The target is a bacterial HigB family toxin from a type II toxin-antitoxin system.

Target sequence: MHIISKKRLKEFSQQHPKSESNLETWYKIVNKAKWENFVQLRQVFPSADLVGNFTVFNVSGNNYRLIALVDYQYQEVYIRHILTHAEYDKQNWKQDPWYT

Starting minibinder sequence: MSYKERIERLIRKIPDREWRRRYRRAYRLGEEIVRRSGGSSSEKLRRFEKSFEEELKDDIEDMKEEEKKQ

Computed backbone of the complex, before any changes:
Amino acid sequence: MHIISKKRLKEFSQQHPKSESNLETWYKIVNKAKWENFVQLRQVFPSADLVGNFTVFNVSGNNYRLIALVDYQYQEVYIRHILTHAEYDKQNWKQDPWYT
Amino acid sequence: MSYKERIERLIRKIPDREWRRRYRRAYRLGEEIVRRSGGSSSEKLRRFEKSFEEELKDDIEDMKEEEKKQ
């Protein structure tokens, strides 16, 4: 699937160097994937969850959350937020204009 | 100049035709989501457009850096 964009991955990796390898692994898997639905996605990421229109991935166990909008029709993944567990729990990411 | 015009001008700087189409689709999708959400849609739309433009500028710069490594 096509990922829009690497910018948020690079920024979070710079702020949290320990996340870099797990974010790179996430990117490689998603970039090669051709999932048709959330069920197929969960076979690869069993801890992924749907929250509204967003898909939430657990990265590095429960340390980080990657929040994306997945468009299965056009095979595009829009990275919306990459957060620490604490930042995710505050739920400020729900103020994102893309969130419904 | 409107955000829509500024964003289209930025997209035209992307050399790859397929990536230009993906960013145009991304803008249309985000705009549609925001307009359907109701509430303070004009403020929400401006926040979406501002953030989209900022991310697009960064992505274009990133694409230029990848070209230099080749």

All structures and binding effects described here are computed predictions, and none has been measured.

The first variant makes the mutation I33->K in the starting design, which serves as the template, meaning the best design so far. I33, in the binder's second helix, rests against target W98. According to the prediction, the variant binds far worse than the template. It cannot be placed reliably on the target, so the contacts of K33 are unknown. A charged group is probably costly where a nonpolar side chain meets the tryptophan.

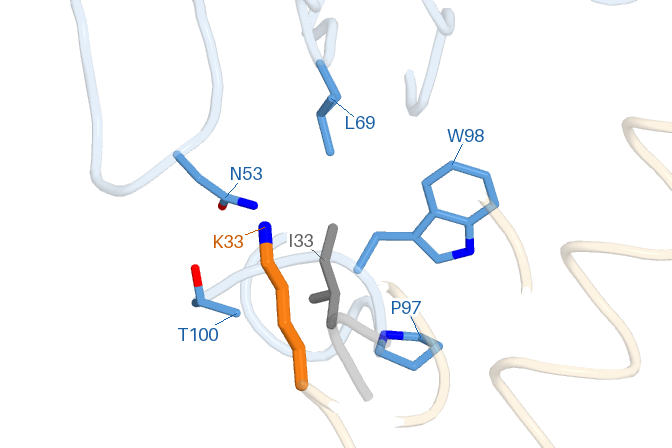
I33->K near target P97 and W98, with the old side chain in gray, the new one in orange and target residues in blue. Here and below, any dashes link polar atoms that lie close in one sampled model; the discussion ignores those that don't recur across predictions.

G30->Q adds a side chain one turn earlier in that helix, where the glycine only grazes target W98. Once this mutation is in the sequence, affinity is expected to be far lower. Q30 still only grazes W98, while binder L29, V34 and R47 lose contacts with target L69, P97 and Q95, respectively. This suggests that the added bulk disturbs the fit of its neighbors.

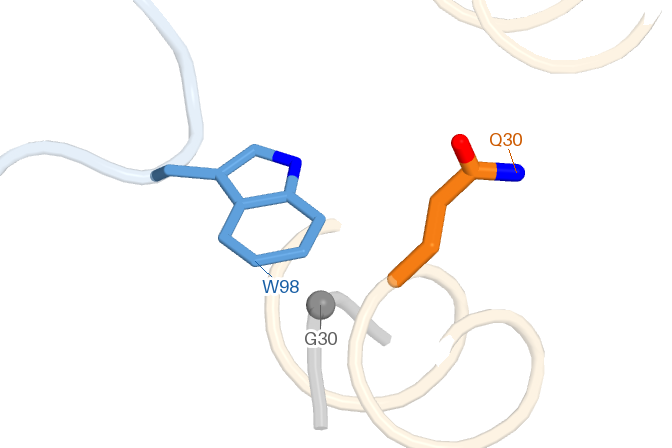
G30->Q beside target W98.

R47->E reverses a charge in the binder's third helix. The arginine lies against target P97 and hydrogen bonds to the backbone of target Q95. Predicted binding by this variant trails that of the template. E47 loses the hydrogen bond and hardly reaches P97, probably because glutamate is shorter and lacks arginine's donor groups.

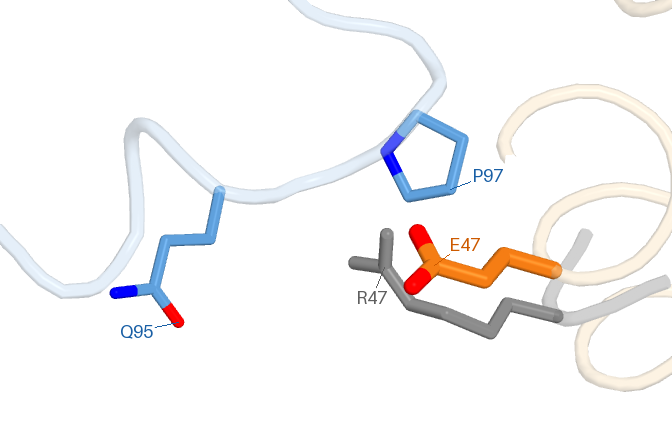
R47->E with target Q95 and P97.

D59->Y, further along the third helix, replaces an aspartate that hydrogen bonds to S5 in a target loop. In the model, this variant looks like a far worse binder than the template. Y59 finds no lasting contact with the target. The large ring likely cannot put its hydroxyl where the short carboxylate meets the serine.

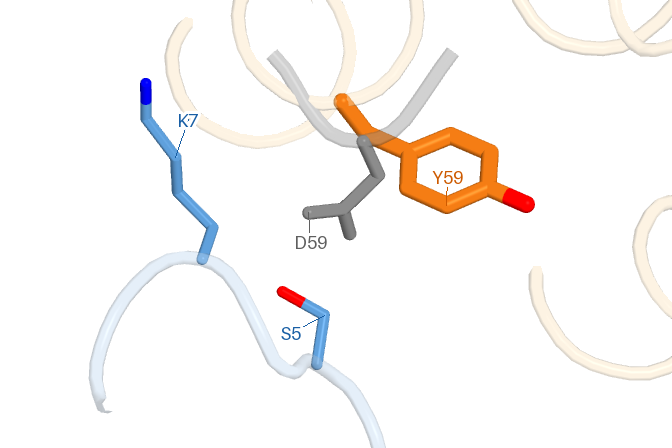
D59->Y near target S5 and K7.

F48->M exchanges a rigid ring for a flexible chain at a third-helix position that presses on target P97 and W98. With this mutation introduced, the computed affinity rises, and the variant becomes the template. M48 keeps both contacts. Elsewhere, binder D58 gains a salt bridge to target K7, and binder E55 loses its bridge to target R80. Methionine may adapt more easily to this surface, though the contacts do not settle the reason.

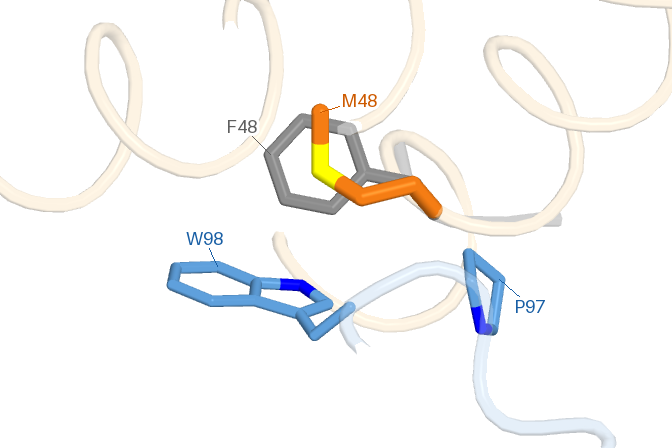
F48->M against target P97 and W98.

F52->T puts a small polar residue one turn further on, where the binder's phenylalanine leans on target W98. In a word, the prediction is worse. T52 has no stable contact with the target, binder M48 comes away from W98, and binder L29 comes away from target L69. The ring seems both to cover the tryptophan and to support the packing around it.

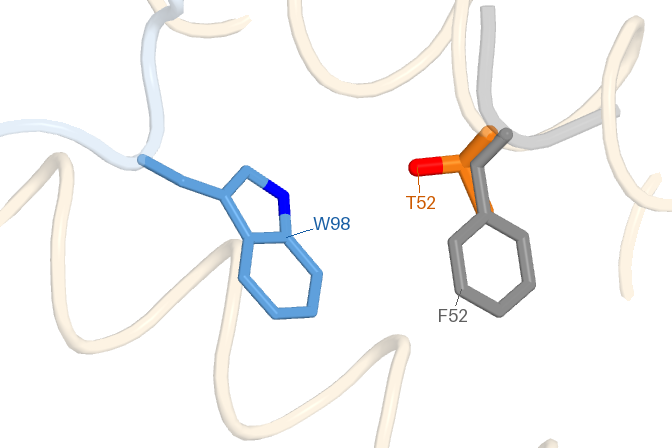
F52->T beside target W98.

M48->L places a branched hydrophobic side chain where the template's methionine meets target P97 and W98. The prediction has this variant binding worse than the template, so M48 stays. L48 touches the same residues, while the salt bridge from binder E55 to target R80 returns and the one from binder D58 to target K7 goes. Those bridges match the phenylalanine design, hinting that side-chain shape here subtly affects how the helix sits.

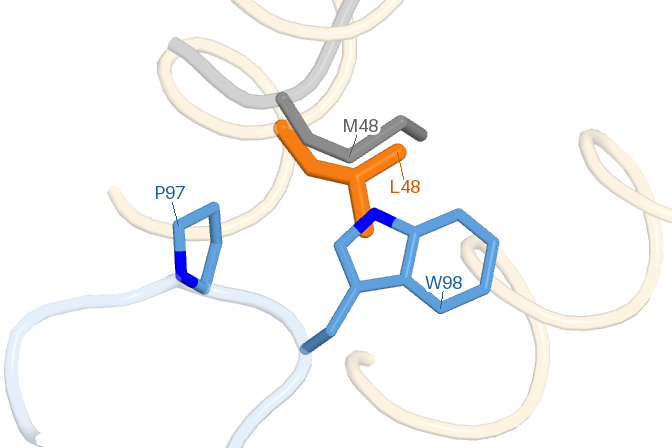
M48->L with target P97 and W98.

D58->A removes a negative charge from the third helix. D58 lies against target K7 and forms a salt bridge with it, but is also close to the negatively charged target E11. Once alanine is in place, predicted affinity is higher, and this variant becomes the template, with M48 retained. A58 only brushes K7, but binder D62 now packs against target K7 and K10, and binder E55 regains its bridge to target R80. Relief of the repulsion from E11, together with these contacts, plausibly outweighs the lost salt bridge.

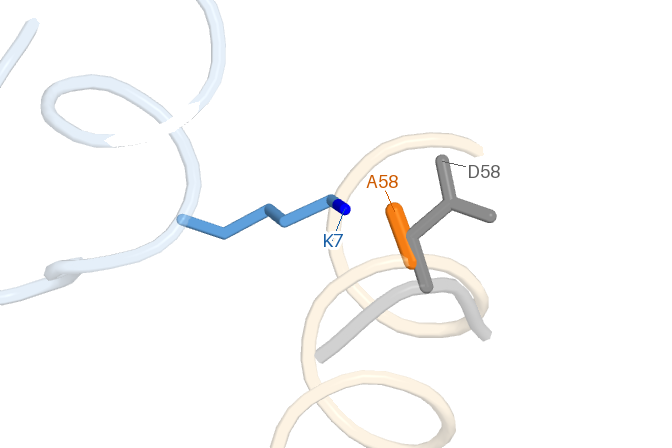
D58->A beside target K7.

F52->R puts a long, charged side chain in place of the binder ring that covers target W98. Modelled binding falls far behind that of the template. No dependable arrangement of the complex emerges, leaving no new contacts to interpret. Taken with the threonine result, this suggests that position 52 needs nonpolar surface as well as size.

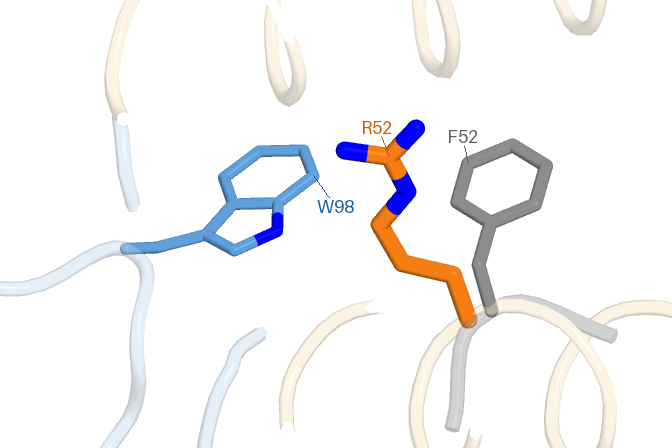
F52->R near target W98.

I33->L swaps the binder's isoleucine, also in contact with target W98, for its isomer. As predicted by the computation, this variant looks like a much poorer binder than the template. L33 still touches W98, but binder R47, E55 and D62 lose contacts with target P97, R80 and K7, respectively. Moving the branch point may shift the whole binder. Since both lysine and leucine fare badly, the position appears to depend on shape as well as hydrophobicity.

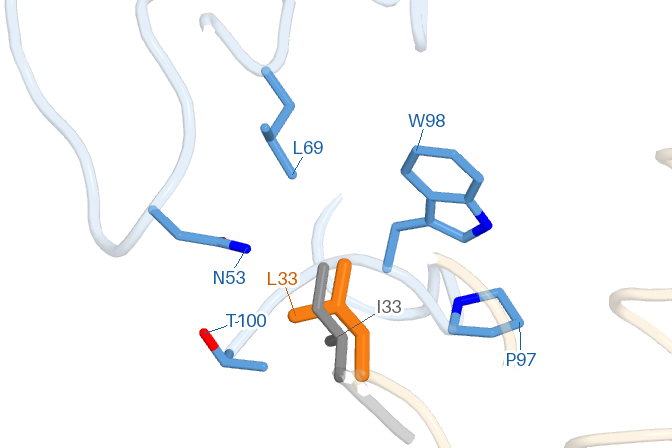
I33->L among target N53, L69, P97, W98 and T100.

D59->I sets a branched nonpolar residue where the binder's aspartate hydrogen bonds to target S5. With isoleucine introduced, predicted affinity falls steeply. I59 only skims target S5 and K7, and binder R22, E55 and D62 lose contacts with target E76, R80 and K10, respectively. Tyrosine and isoleucine both give up the bond to S5, which points to it as an anchor for this end of the helix.

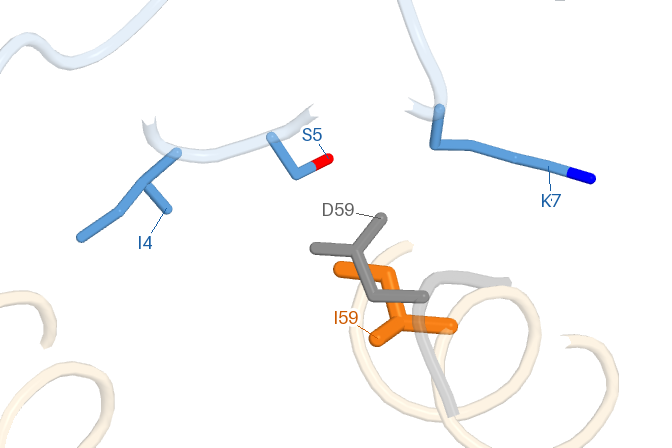
D59->I with target I4, S5 and K7.

D62->L changes a third-helix aspartate that lies against K7 and K10 on a target helix and forms a salt bridge with K10. The one-word summary of the predicted effect is worse. L62 still packs against both lysines but cannot pair with a charge, and binder E55 loses its bridge to target R80. An acidic residue probably suits this positive patch better than packing alone.

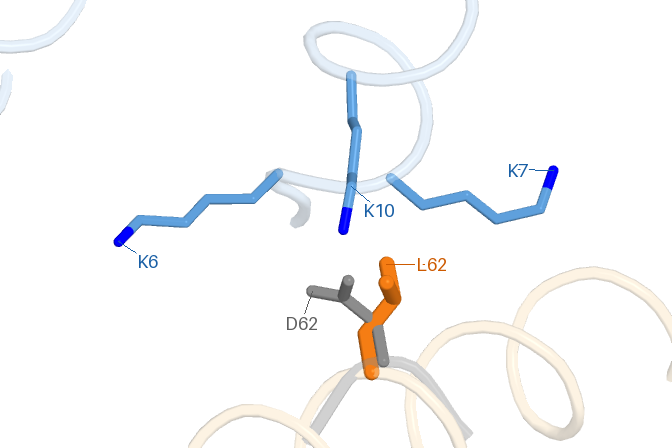
D62->L near target K6, K7 and K10.

A26->S adds a hydroxyl to a second-helix alanine that sits against Y78 on a target strand. According to the prediction, the variant binds less well than the template. S26 keeps the contact and nothing changes elsewhere, so the contacts do not explain the drop. One possibility is that the hydroxyl is partly buried without a hydrogen-bond partner.

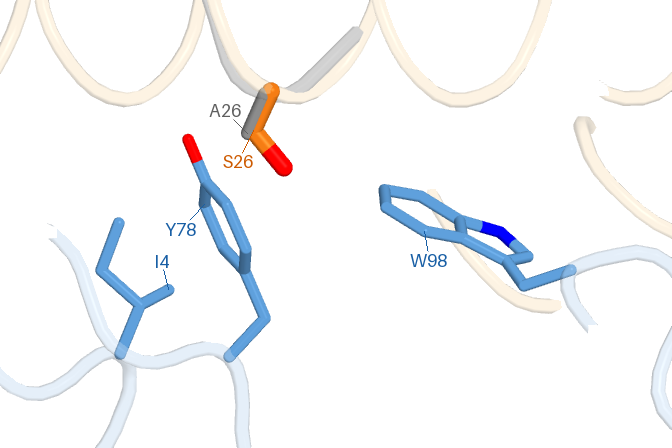
A26->S with target I4, Y78 and W98.

R22->Q shortens and neutralizes a second-helix residue that hydrogen bonds to target H2 and lies against both H2 and target E76. Once glutamine is in the sequence, affinity is expected to be much lower. Q22 keeps the bond and the packing with H2, and binder W19 now touches H2 too, but position 22 no longer reaches E76. The likely cost is the loss of arginine's length and positive charge beside that glutamate.

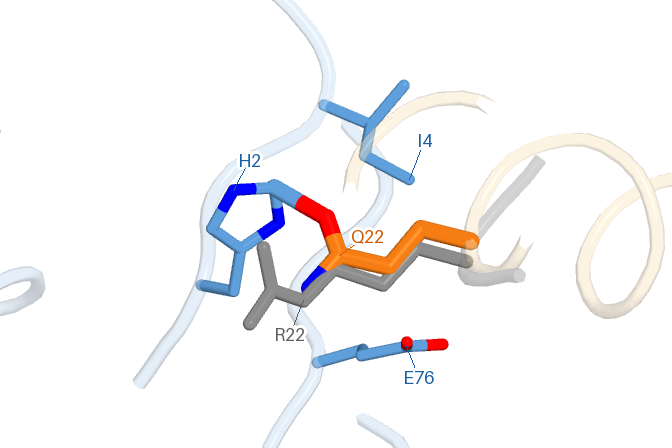
R22->Q near target H2, I4 and E76.

W19->V shrinks a second-helix tryptophan that rests on I4 in a target strand. In the model, the variant looks like neither a better nor a worse binder than the template, which keeps W19. V19 makes no persistent contact with the target. The tryptophan's contact therefore seems to add little, perhaps because binder Y23 also covers I4.

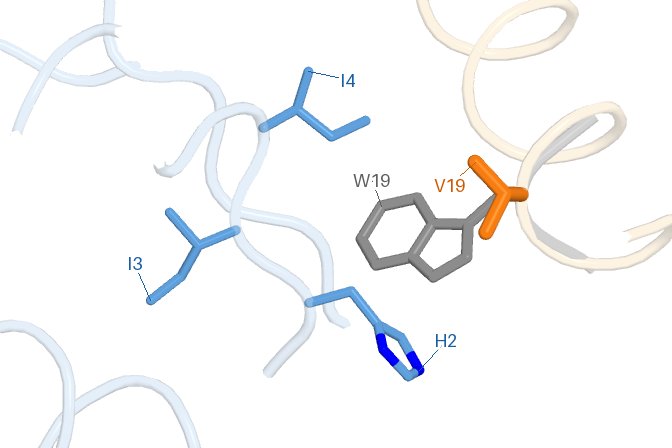
W19->V beside target H2, I3 and I4.

R22->L puts a nonpolar side chain where the binder's arginine bonds to target H2 and touches target E76. With leucine introduced, the computed affinity falls. L22 packs against both residues but makes no hydrogen bond, and binder D62 loses its packing against target K10. Covering the same residues apparently does not replace arginine's charged, hydrogen-bonding tip.

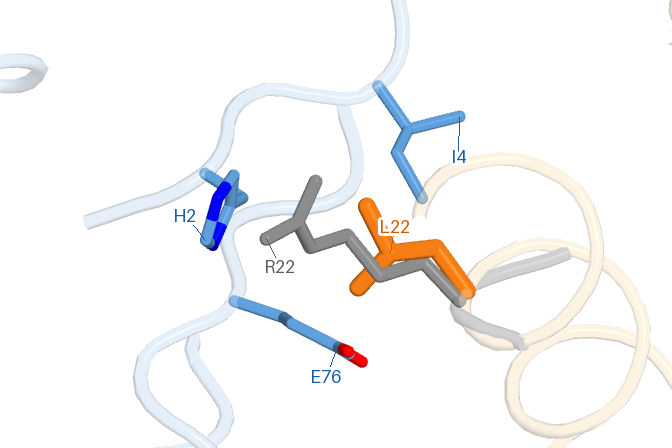
R22->L with target H2, I4 and E76.

R22->H offers a polar ring in place of the same arginine, next to target H2 and E76. Predicted binding by this variant lags behind that of the template. Binder H22 packs against both residues and hydrogen bonds to each, while binder R25 loses its packing against E76. Histidine is mostly uncharged at neutral pH, so a missing positive charge near E76 could account for the direction of the glutamine, leucine and histidine results alike.

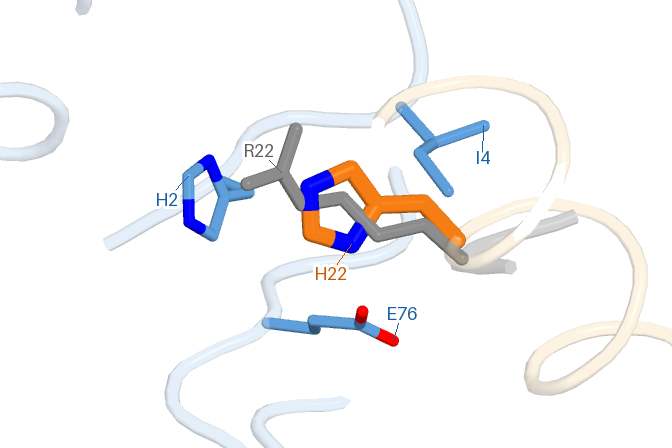
R22->H beside target H2, I4 and E76.

M48->N brings a small amide to the binder position that packs against target P97 and W98. In a word, the prediction is neutral, and the template keeps M48. N48 stays against P97 and trades packing with W98 for a hydrogen bond to it, while binder D62 loses its packing against target K10. The new bond may offset the lost nonpolar contact. Asparagine roughly matches methionine where leucine and phenylalanine do not, so hydrophobicity alone does not explain this position.

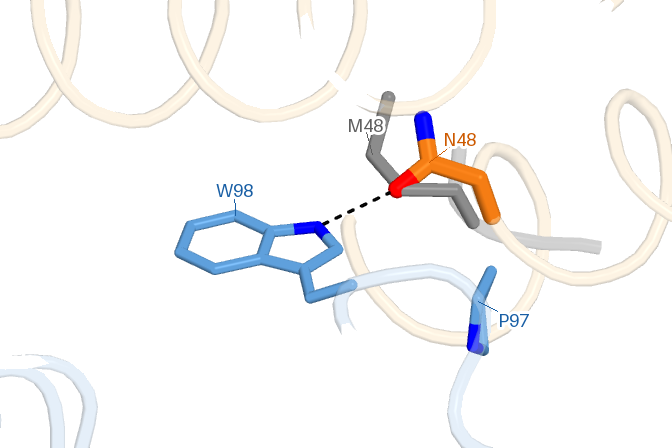
M48->N against target P97 and W98.

The best design overall is F48->M + D58->A. It is predicted to bind far better than the starting design, and its interface is modelled with confidence.

Final sequence: MSYKERIERLIRKIPDREWRRRYRRAYRLGEEIVRRSGGSSSEKLRRMEKSFEEELKADIEDMKEEEKKQ

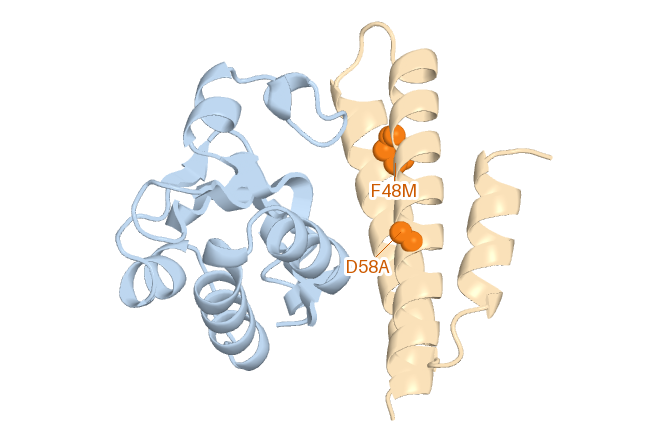
The final complex, with the target in pale blue, the binder in pale orange and the side chains from F48->M + D58->A as orange spheres.

The predictions favor a binder that fits closely around target P97 and W98 and the nearby L69 and Y78, using binder L29, I33, V34, M48 and F52. They prefer isoleucine at 33, a large nonpolar ring at 52, glycine at 30 and alanine at 26. Methionine or asparagine suits position 48, and arginine does better than glutamate at 47.

Around that patch, the predictions favor matched polar groups. Binder R22 and R25 sit beside target E76, with R22 also bonding to target H2, and binder D59 bonds to target S5. The binder's acidic E55, D62 and E66 pair with target R8, R80 and K10, although of these acids only D62 is tested by mutation. Position 58, near target E11, does better as alanine than as aspartate, and position 19 tolerates valine.

The changes to avoid, by these predictions, are positive charges at binder positions 33 and 52, added bulk at 30, and the loss of R22, D59 or D62. Even conservative swaps such as I33->L and A26->S lower predicted binding while keeping their own contact with the target.